User: The target is an ArnR1-like winged helix-turn-helix domain-containing protein from Nitrososphaerota, possibly just one domain of it.

Its sequence: MKKRSSPDIIATILEAANGGIGKTRLLTKANLTSTQLKKYVNLLLEKQLLAQCQDRSSNHATYKTTGLGLQYLALYNSIRSVTYINA

The starting 72-residue minibinder: SRATLFKIIRIAFSMVRYIAGPSKMGRKYGRRLKKVYDYLVNNDVSDKEIAQLILRVLKIIMDIVDEPPDNQ

Backbone model:
């Protein structure tokens, strides 16, 4: 469906990148076009939710979710906790 | 619950501060969060309204993440 919202896409990227992830695998996991992924990755790097790392044993950059990115995920996931646990 | 929403709002204020700092962008989104906080403090809010306010807080965070960076 083309109706995924930006917070859902951002959460998917940040979850996938938690342990570090390369671009190709991230495209597949997030089900995004290369153009969309570039847009969101650049946005997340600028806002410091995602960090770009250079792997010592490879010439591929990897992306890893930052502490700020984990705070975003905590907020995103908290909707379920509020509606489920305390309702 | 009200307590959980207050915690979410505090985390959101922290994120706005780290993302934007003392900039115009930080003040803009800080005011939007304060409006949610003030509404919660000054009103008897139902469980349905609490869910709506949480979504509004998430939208505020989504908007600041989507905001073009200040070039200056």
């Amino acid at each position: 469906m083309k109706k995924r919202s930006s917070p859902d896409i951002i959460a998917t990227i940040l979850e996938a990148a938690n342990g570090g992830i390369g671009k190709t695998r991230l495209l597949t996991k997030a089900n995004l076009t290369s153009t969309q992924l570039k847009k969101y990755v650049n946005l997340l790097l600028e806002k410091q939710l995602l960090a770009q790392c250079q792997d010592r044993s490879s010439n591929h950059a990897t992306y890893k979710t930052t502490g700020l990115g984990l705070q975003y995920l905590a907020l995103y996931n908290s909707i379920r906790s509020v509606t489920y646990i305390n309702a | 619950s009200r307590a959980t929403l207050f915690k979410i709002i505090r985390i959101a204020f922290s994120m706005v501060r780290y993302i934007a700092g003392p900039s115009k962008m930080g003040r803009k989104y800080g005011r939007r969060l304060k409006k949610v906080y003030d509404y919660l403090v000054n009103n008897d809010v139902s469980d349905k309204e609490i869910a709506q306010l949480i979504l509004r807080v998430l939208k505020i965070i989504m908007d600041i993440v989507d905001e073009p960076p200040d070039n200056q």

Where is the site?

Advisor: It is a mostly helical surface formed by three stretches of the target: S6 to I10, Y40 to L49, and L68 to T83. All structures and outcomes here are computed predictions, with no experiment to confirm them. Each round is compared with the template, meaning the best design so far.

User: What does V65S do in the binder's third helix?

Advisor: It underperforms in silico, so the template stays. V65 lightly brushes target I10, L43, K47 and L49, while the serine variant has no reliably predicted placement. These surroundings are largely nonpolar, which suggests that a small hydroxyl side chain suits them poorly.

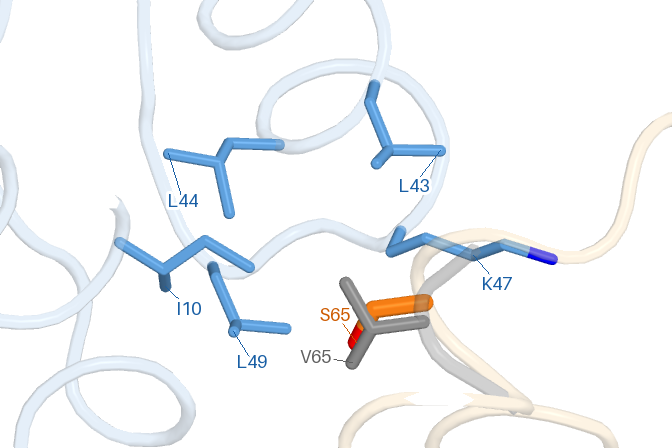
V65S laid onto the template's pose, with the old side chain gray, the new one orange, and target I10, L43, L44, K47 and L49 blue. Each close-up shows one of several predicted models, with close polar atoms joined by dashes; the discussion ignores those that don't recur across predictions.

User: And I64Y, one position earlier?

Advisor: Predicted affinity is lower, and isoleucine is kept. I64 hydrogen-bonds to target K47 through its backbone, but with tyrosine the docking becomes uncertain. Tyrosine offers the same backbone atoms, so that contact does not explain the loss.

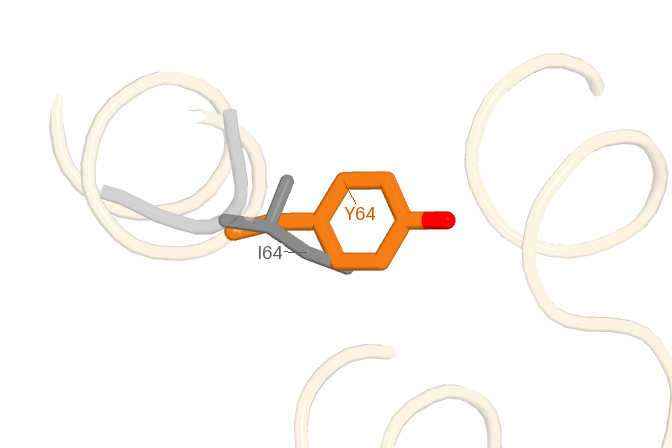
I64Y, with no target residue near enough to draw.

User: What about I11Y in the first helix together with I54L in the third?

Advisor: The pair is about level by the score and is not adopted. Binder position 11 trades target L75 for A74, while L54 rests on target I79 and V82 as its isomer did. Binder L55 gains target T83, and binder M62 gains target I10 and Y72, yet these additions bring no net benefit.

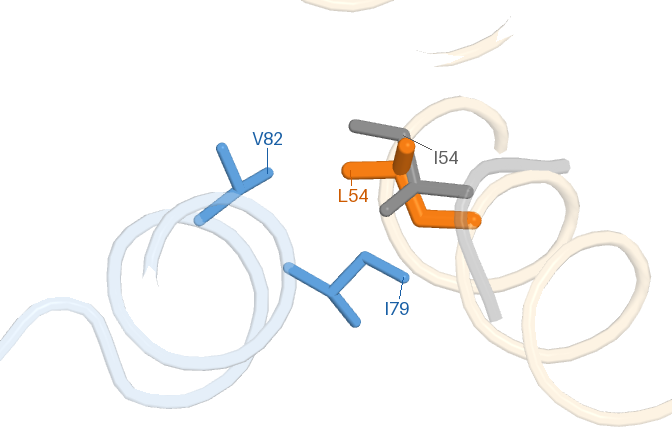
I54L beside target I79 and V82.

User: How does L55W fare in the third helix?

Advisor: Predicted affinity is essentially unchanged, so leucine remains. L55 only grazes target I79, whereas the larger tryptophan lies against it. Binder M62 also picks up target Y72, but the backbone hydrogen bond from binder I64 to target K47 disappears. The gains and the loss may cancel.

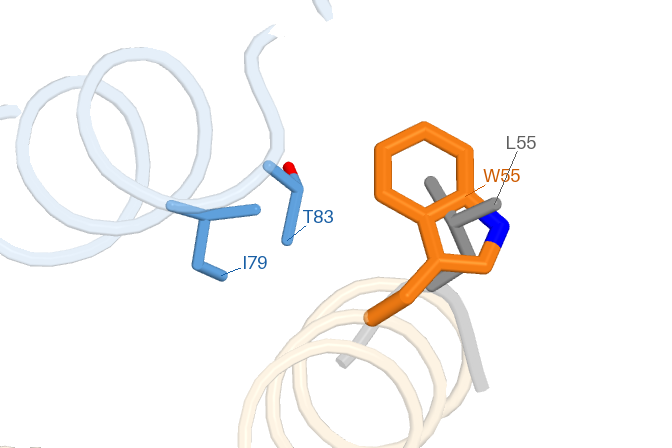
L55W with target I79 and T83.

User: What happens with M15W and I61L?

Advisor: This variant is expected to be a weaker binder and is set aside. In the template, M15 on the first helix nestles among target L68, Q71, Y72 and L75, and I61 on the third meets the same Y72 and L75. The variant has no dependable pose. A rigid indole may not fit where flexible methionine does, or leucine's different branching may disturb the packing, but this round cannot separate the two.

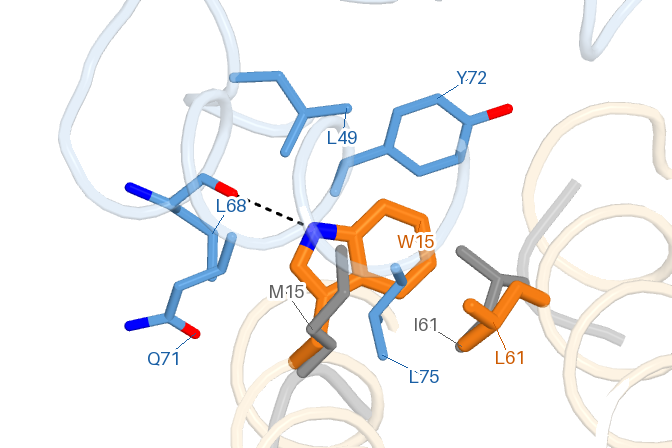
M15W and I61L among target L49, L68, Q71, Y72 and L75.

User: What about L58A, midway along the third helix?

Advisor: It outperforms the template in silico and replaces it. Alanine still touches target I79, as leucine did. Binder Y18 gains a backbone hydrogen bond to target Q48, and binder L55 and M62 reach target V82 and Y72, respectively, while binder I8 loses target S78. The smaller side chain may let the helices settle differently in this version of the binder.

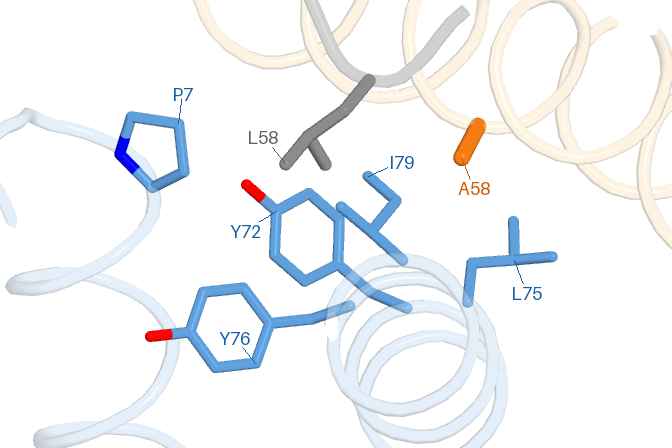
L58A with target P7, Y72, L75, Y76 and I79.

User: And A51S, earlier in that helix?

Advisor: It performs about the same in silico, and A51 stays. Both side chains just skim target V82, so the added hydroxyl seems to find little to do. Binder I11 loses contact with target Q71 at no evident cost.

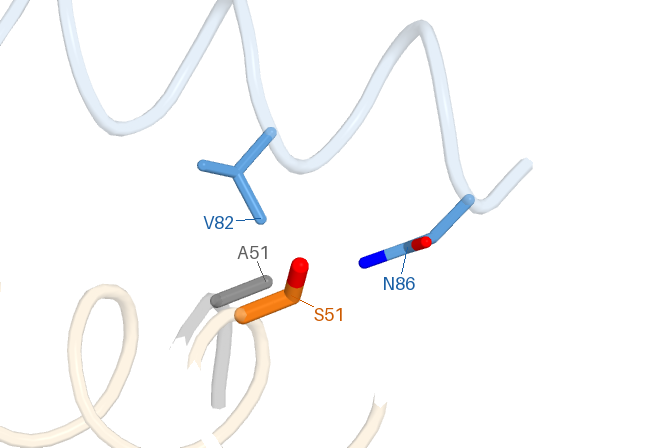
A51S near target V82 and N86.

User: What comes of combining Y18Q, A58L and V65L?

Advisor: Predicted affinity is higher, and all three substitutions enter the template. On the first helix, Q18 keeps tyrosine's contact with target L68 and exchanges the backbone hydrogen bond to target Q48 for a hydrogen bond to target Q71. The restored L58 touches target P7 as well as I79. L65 leans on target K47 and L49, where valine had a backbone hydrogen bond to K47 and touched L49 and Y72.

The pose also shifts. Binder T4 gains target V82, and binder I8 gains target S78 and I79, while binder L55 leaves target I79 and V82, and binder I61 leaves target L75. No single substitution can take the credit, but leucine's return suggests that the preferred size at position 58 depends on its surroundings.

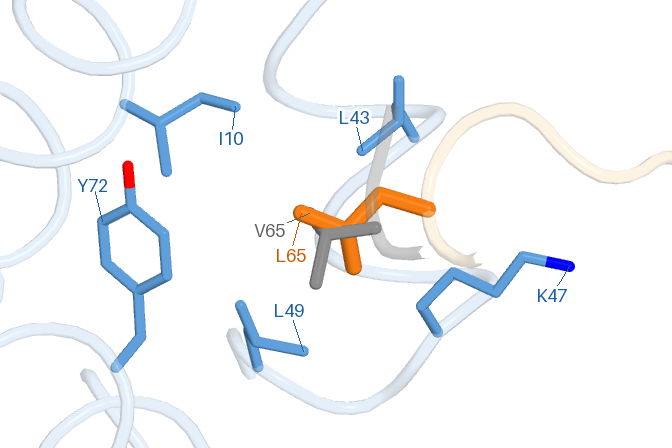
V65L with target I10, L43, K47, L49 and Y72.

User: How about Q18V with E67Y, in the loop after the third helix?

Advisor: The pair is far inferior by the score and is dropped. V18 still touches target L68 but lacks the amide to hydrogen-bond with target Q71. Y67 merely brushes target K47, to which E67 made a backbone hydrogen bond. Losing both bonds plausibly outweighs a new contact between binder L65 and target Y72, though each substitution's share is unknown.

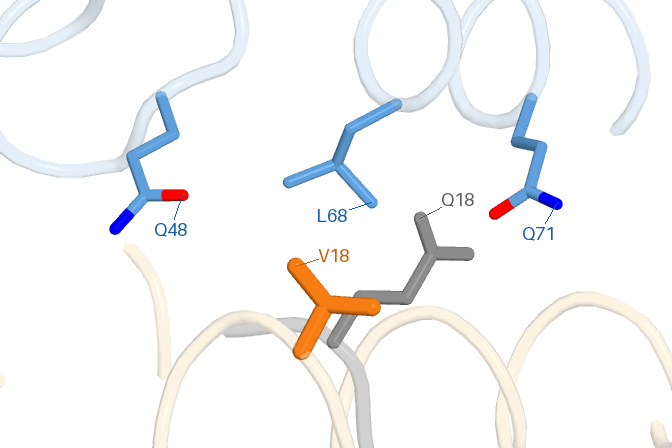
Q18V beside target Q48, L68 and Q71.

User: What do I8R and I11M do on the first helix?

Advisor: Together they underperform in silico, so both isoleucines stay. R8 keeps I8's contacts with target L75 and S78 and adds a hydrogen bond to that serine, but loses target I79. M11 retains target Q71 and A74 while giving up L75.

Binder S14 and Q18 also lose their hydrogen bonds to target Q71, and binder T4 leaves target V82. New contacts from binder V57 to target L75 and binder M62 to target I10 apparently fail to make up for a less well seated first helix.

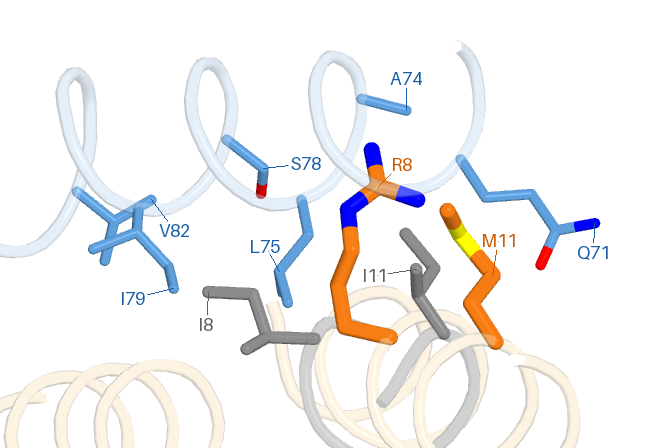
I8R and I11M with target Q71, A74, L75, S78, I79 and V82.

User: And M15L, L55F and I61M together?

Advisor: Predicted affinity is lower, and none is carried forward. L15 keeps methionine's contacts with target L68, Q71 and Y72 and adds L75. Binder position 61 moves from target Y72 to L75, and position 55 stays marginal, grazing target T83 instead of I85. Binder I19 gains target K47 and L49, and binder M62 gains target I10, while binder I11 loses target Q71. These contacts give no clear reason for the decline.

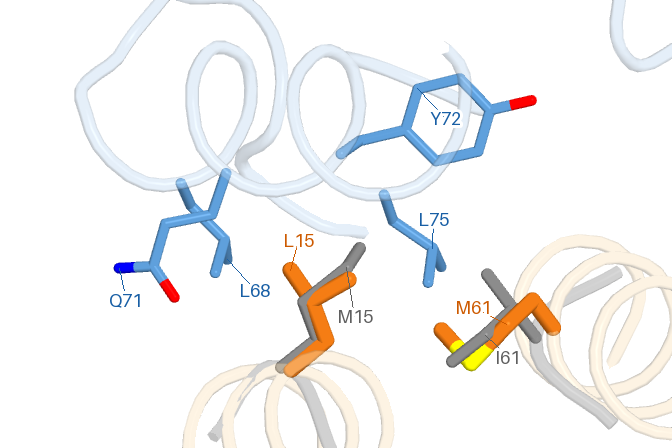
M15L and I61M among target L68, Q71, Y72 and L75.

User: What does I64L do?

Advisor: It roughly ties by the score, leaving the template as it is. Either residue makes only glancing contact with target K47, consistent with a conservative swap at the edge of the interface.

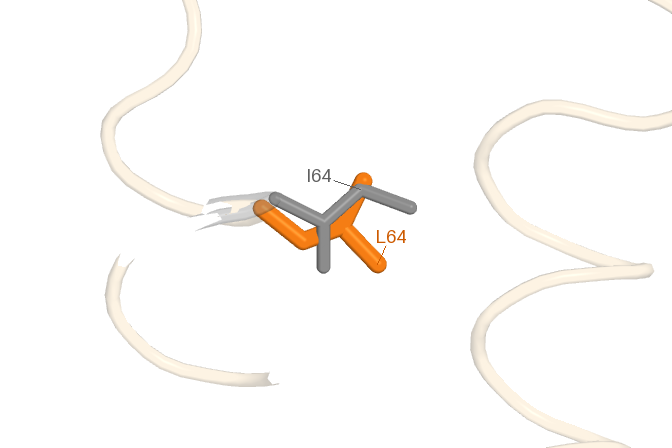
I64L, with no target residue within drawing range.

User: How about S1M at the binder's N-terminus and D66Y at the end of its third helix?

Advisor: This variant is expected to be a stronger binder and becomes the template. S1 hardly reaches target V82, whereas M1 rests against it. Y66 turns aspartate's faint contact with target L43 into real packing and hydrogen-bonds to target S6. Binder L65 also gains target Y72. Both substitutions bring more nonpolar surface to a hydrophobic target residue, so either or both may contribute.

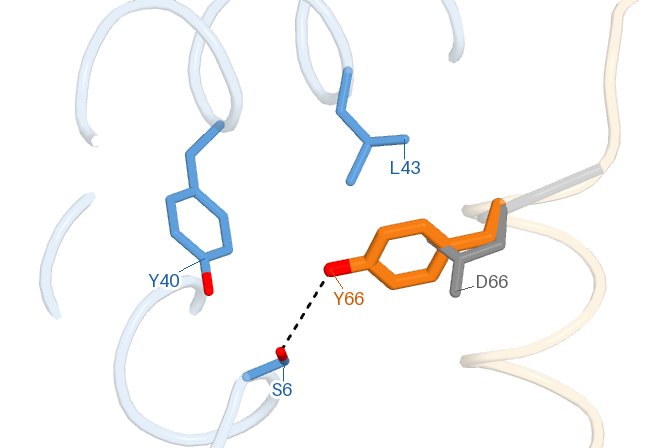
D66Y with target S6, Y40 and L43.

User: What about I54A?

Advisor: It is superior by the score and joins the template. I54 touches target I79 and V82, and alanine keeps only I79. However, binder A51 and L55 now meet target T83, and binder M62 reaches target I10, although binder K7 loses a hydrogen bond to target S78. Less bulk may let the third helix sit closer, which would fit the lack of change in the round containing the equally large leucine.

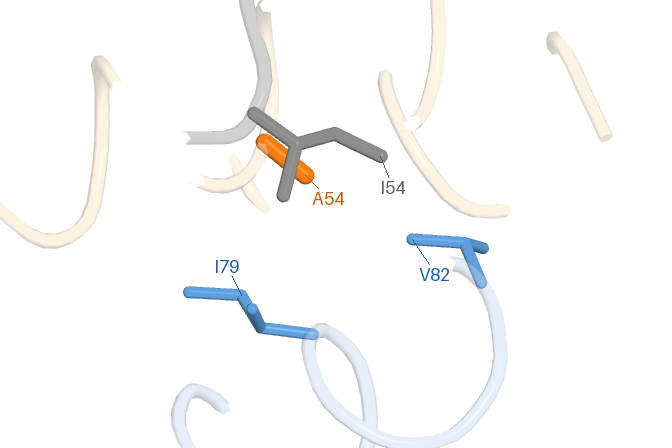
I54A beside target I79 and V82.

User: And K24A, in the second helix?

Advisor: Predicted affinity stays about the same, and lysine is retained. Neither residue has a lasting contact with the target, so this position probably lies outside the interface.

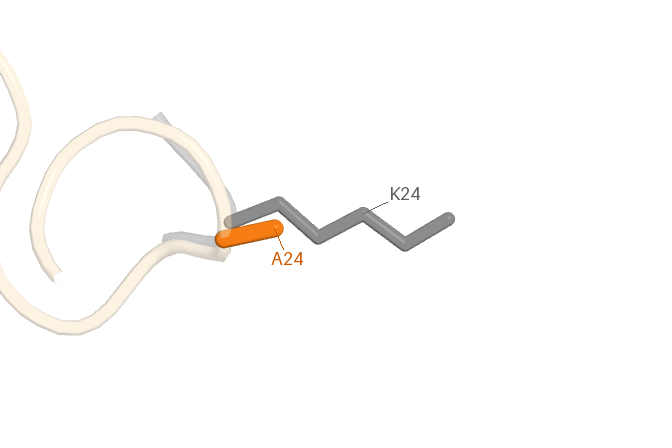
K24A, with no target residue close enough to show.

User: What happens with M15S, M62R and I64R?

Advisor: The variant underperforms by a wide margin in silico, and the template stands. Binder M15 sits among target L68, Q71 and Y72, binder M62 covers target S6, P7 and I10, and binder I64 skims target K47. After the substitutions, no placement is trustworthy. Replacing the methionines with a small polar residue and a charged one probably disrupts two hydrophobic patches, and R64 might repel target K47, but the effects cannot be separated.

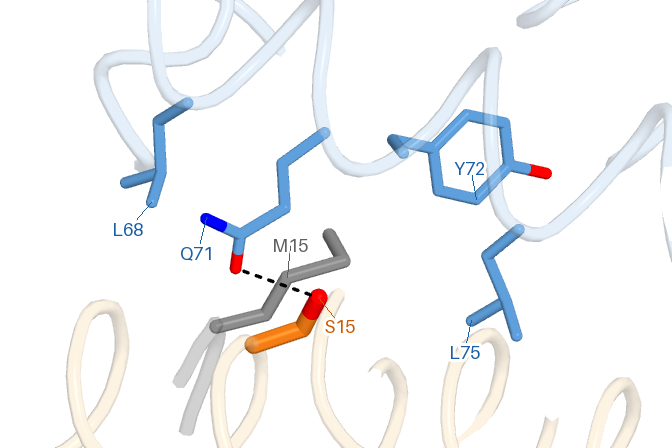
M15S with target L68, Q71, Y72 and L75.

User: Which design ranks highest overall?

Advisor: The template that emerges from the I54A round. It differs from the start by S1M, Y18Q, I54A, V65L and D66Y, with position 58 back at leucine. Its predicted affinity is far higher than the starting design's, and its interface is modelled with confidence.

Its sequence: MRATLFKIIRIAFSMVRQIAGPSKMGRKYGRRLKKVYDYLVNNDVSDKEIAQLALRVLKIIMDILYEPPDNQ

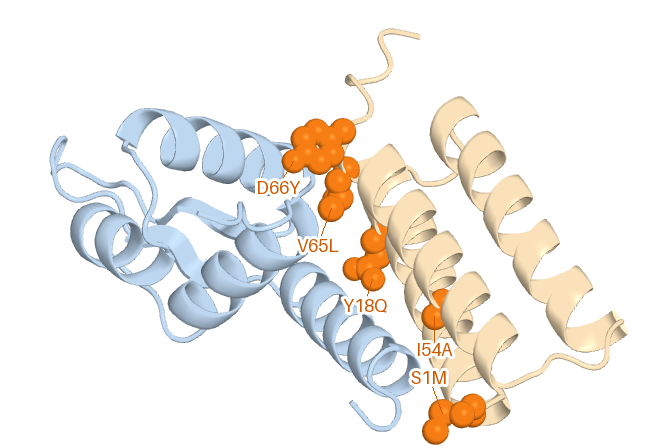
The whole final complex, with the target pale blue, the binder pale orange, and side chains that differ from the start as orange spheres.

User: So what does this target want from a binder?

Advisor: The predictions favor a largely hydrophobic face on two helices, with hydrogen bonds at its edges. On the binder's first helix, I8, I11 and M15 cover the target helix from L68 to I79, while polar S14 and Q18 bond to target Q71. Binder M1 and T4 meet target V82.

On the third helix, they favor a small alanine at 54 against target I79, followed by nonpolar L58, I61, M62 and L65 across target P7, I10, L49, Y72, L75 and I79. Alanine can also serve at 58, depending on context. Binder Y66 offers a ring to target L43 and a hydrogen bond to target S6. In the following loop, binder E67 bonds to target K47 through its backbone, and binder P69 rests on target E46.

The substitutions tested alone at binder positions 24, 51 and 55 make little difference. The predictions disfavor serine at 65 and tyrosine at 64, along with the combinations that replace M15 or give up the hydrogen bonds to target Q71. Extra bulk or extra contacts alone do not reliably raise predicted affinity.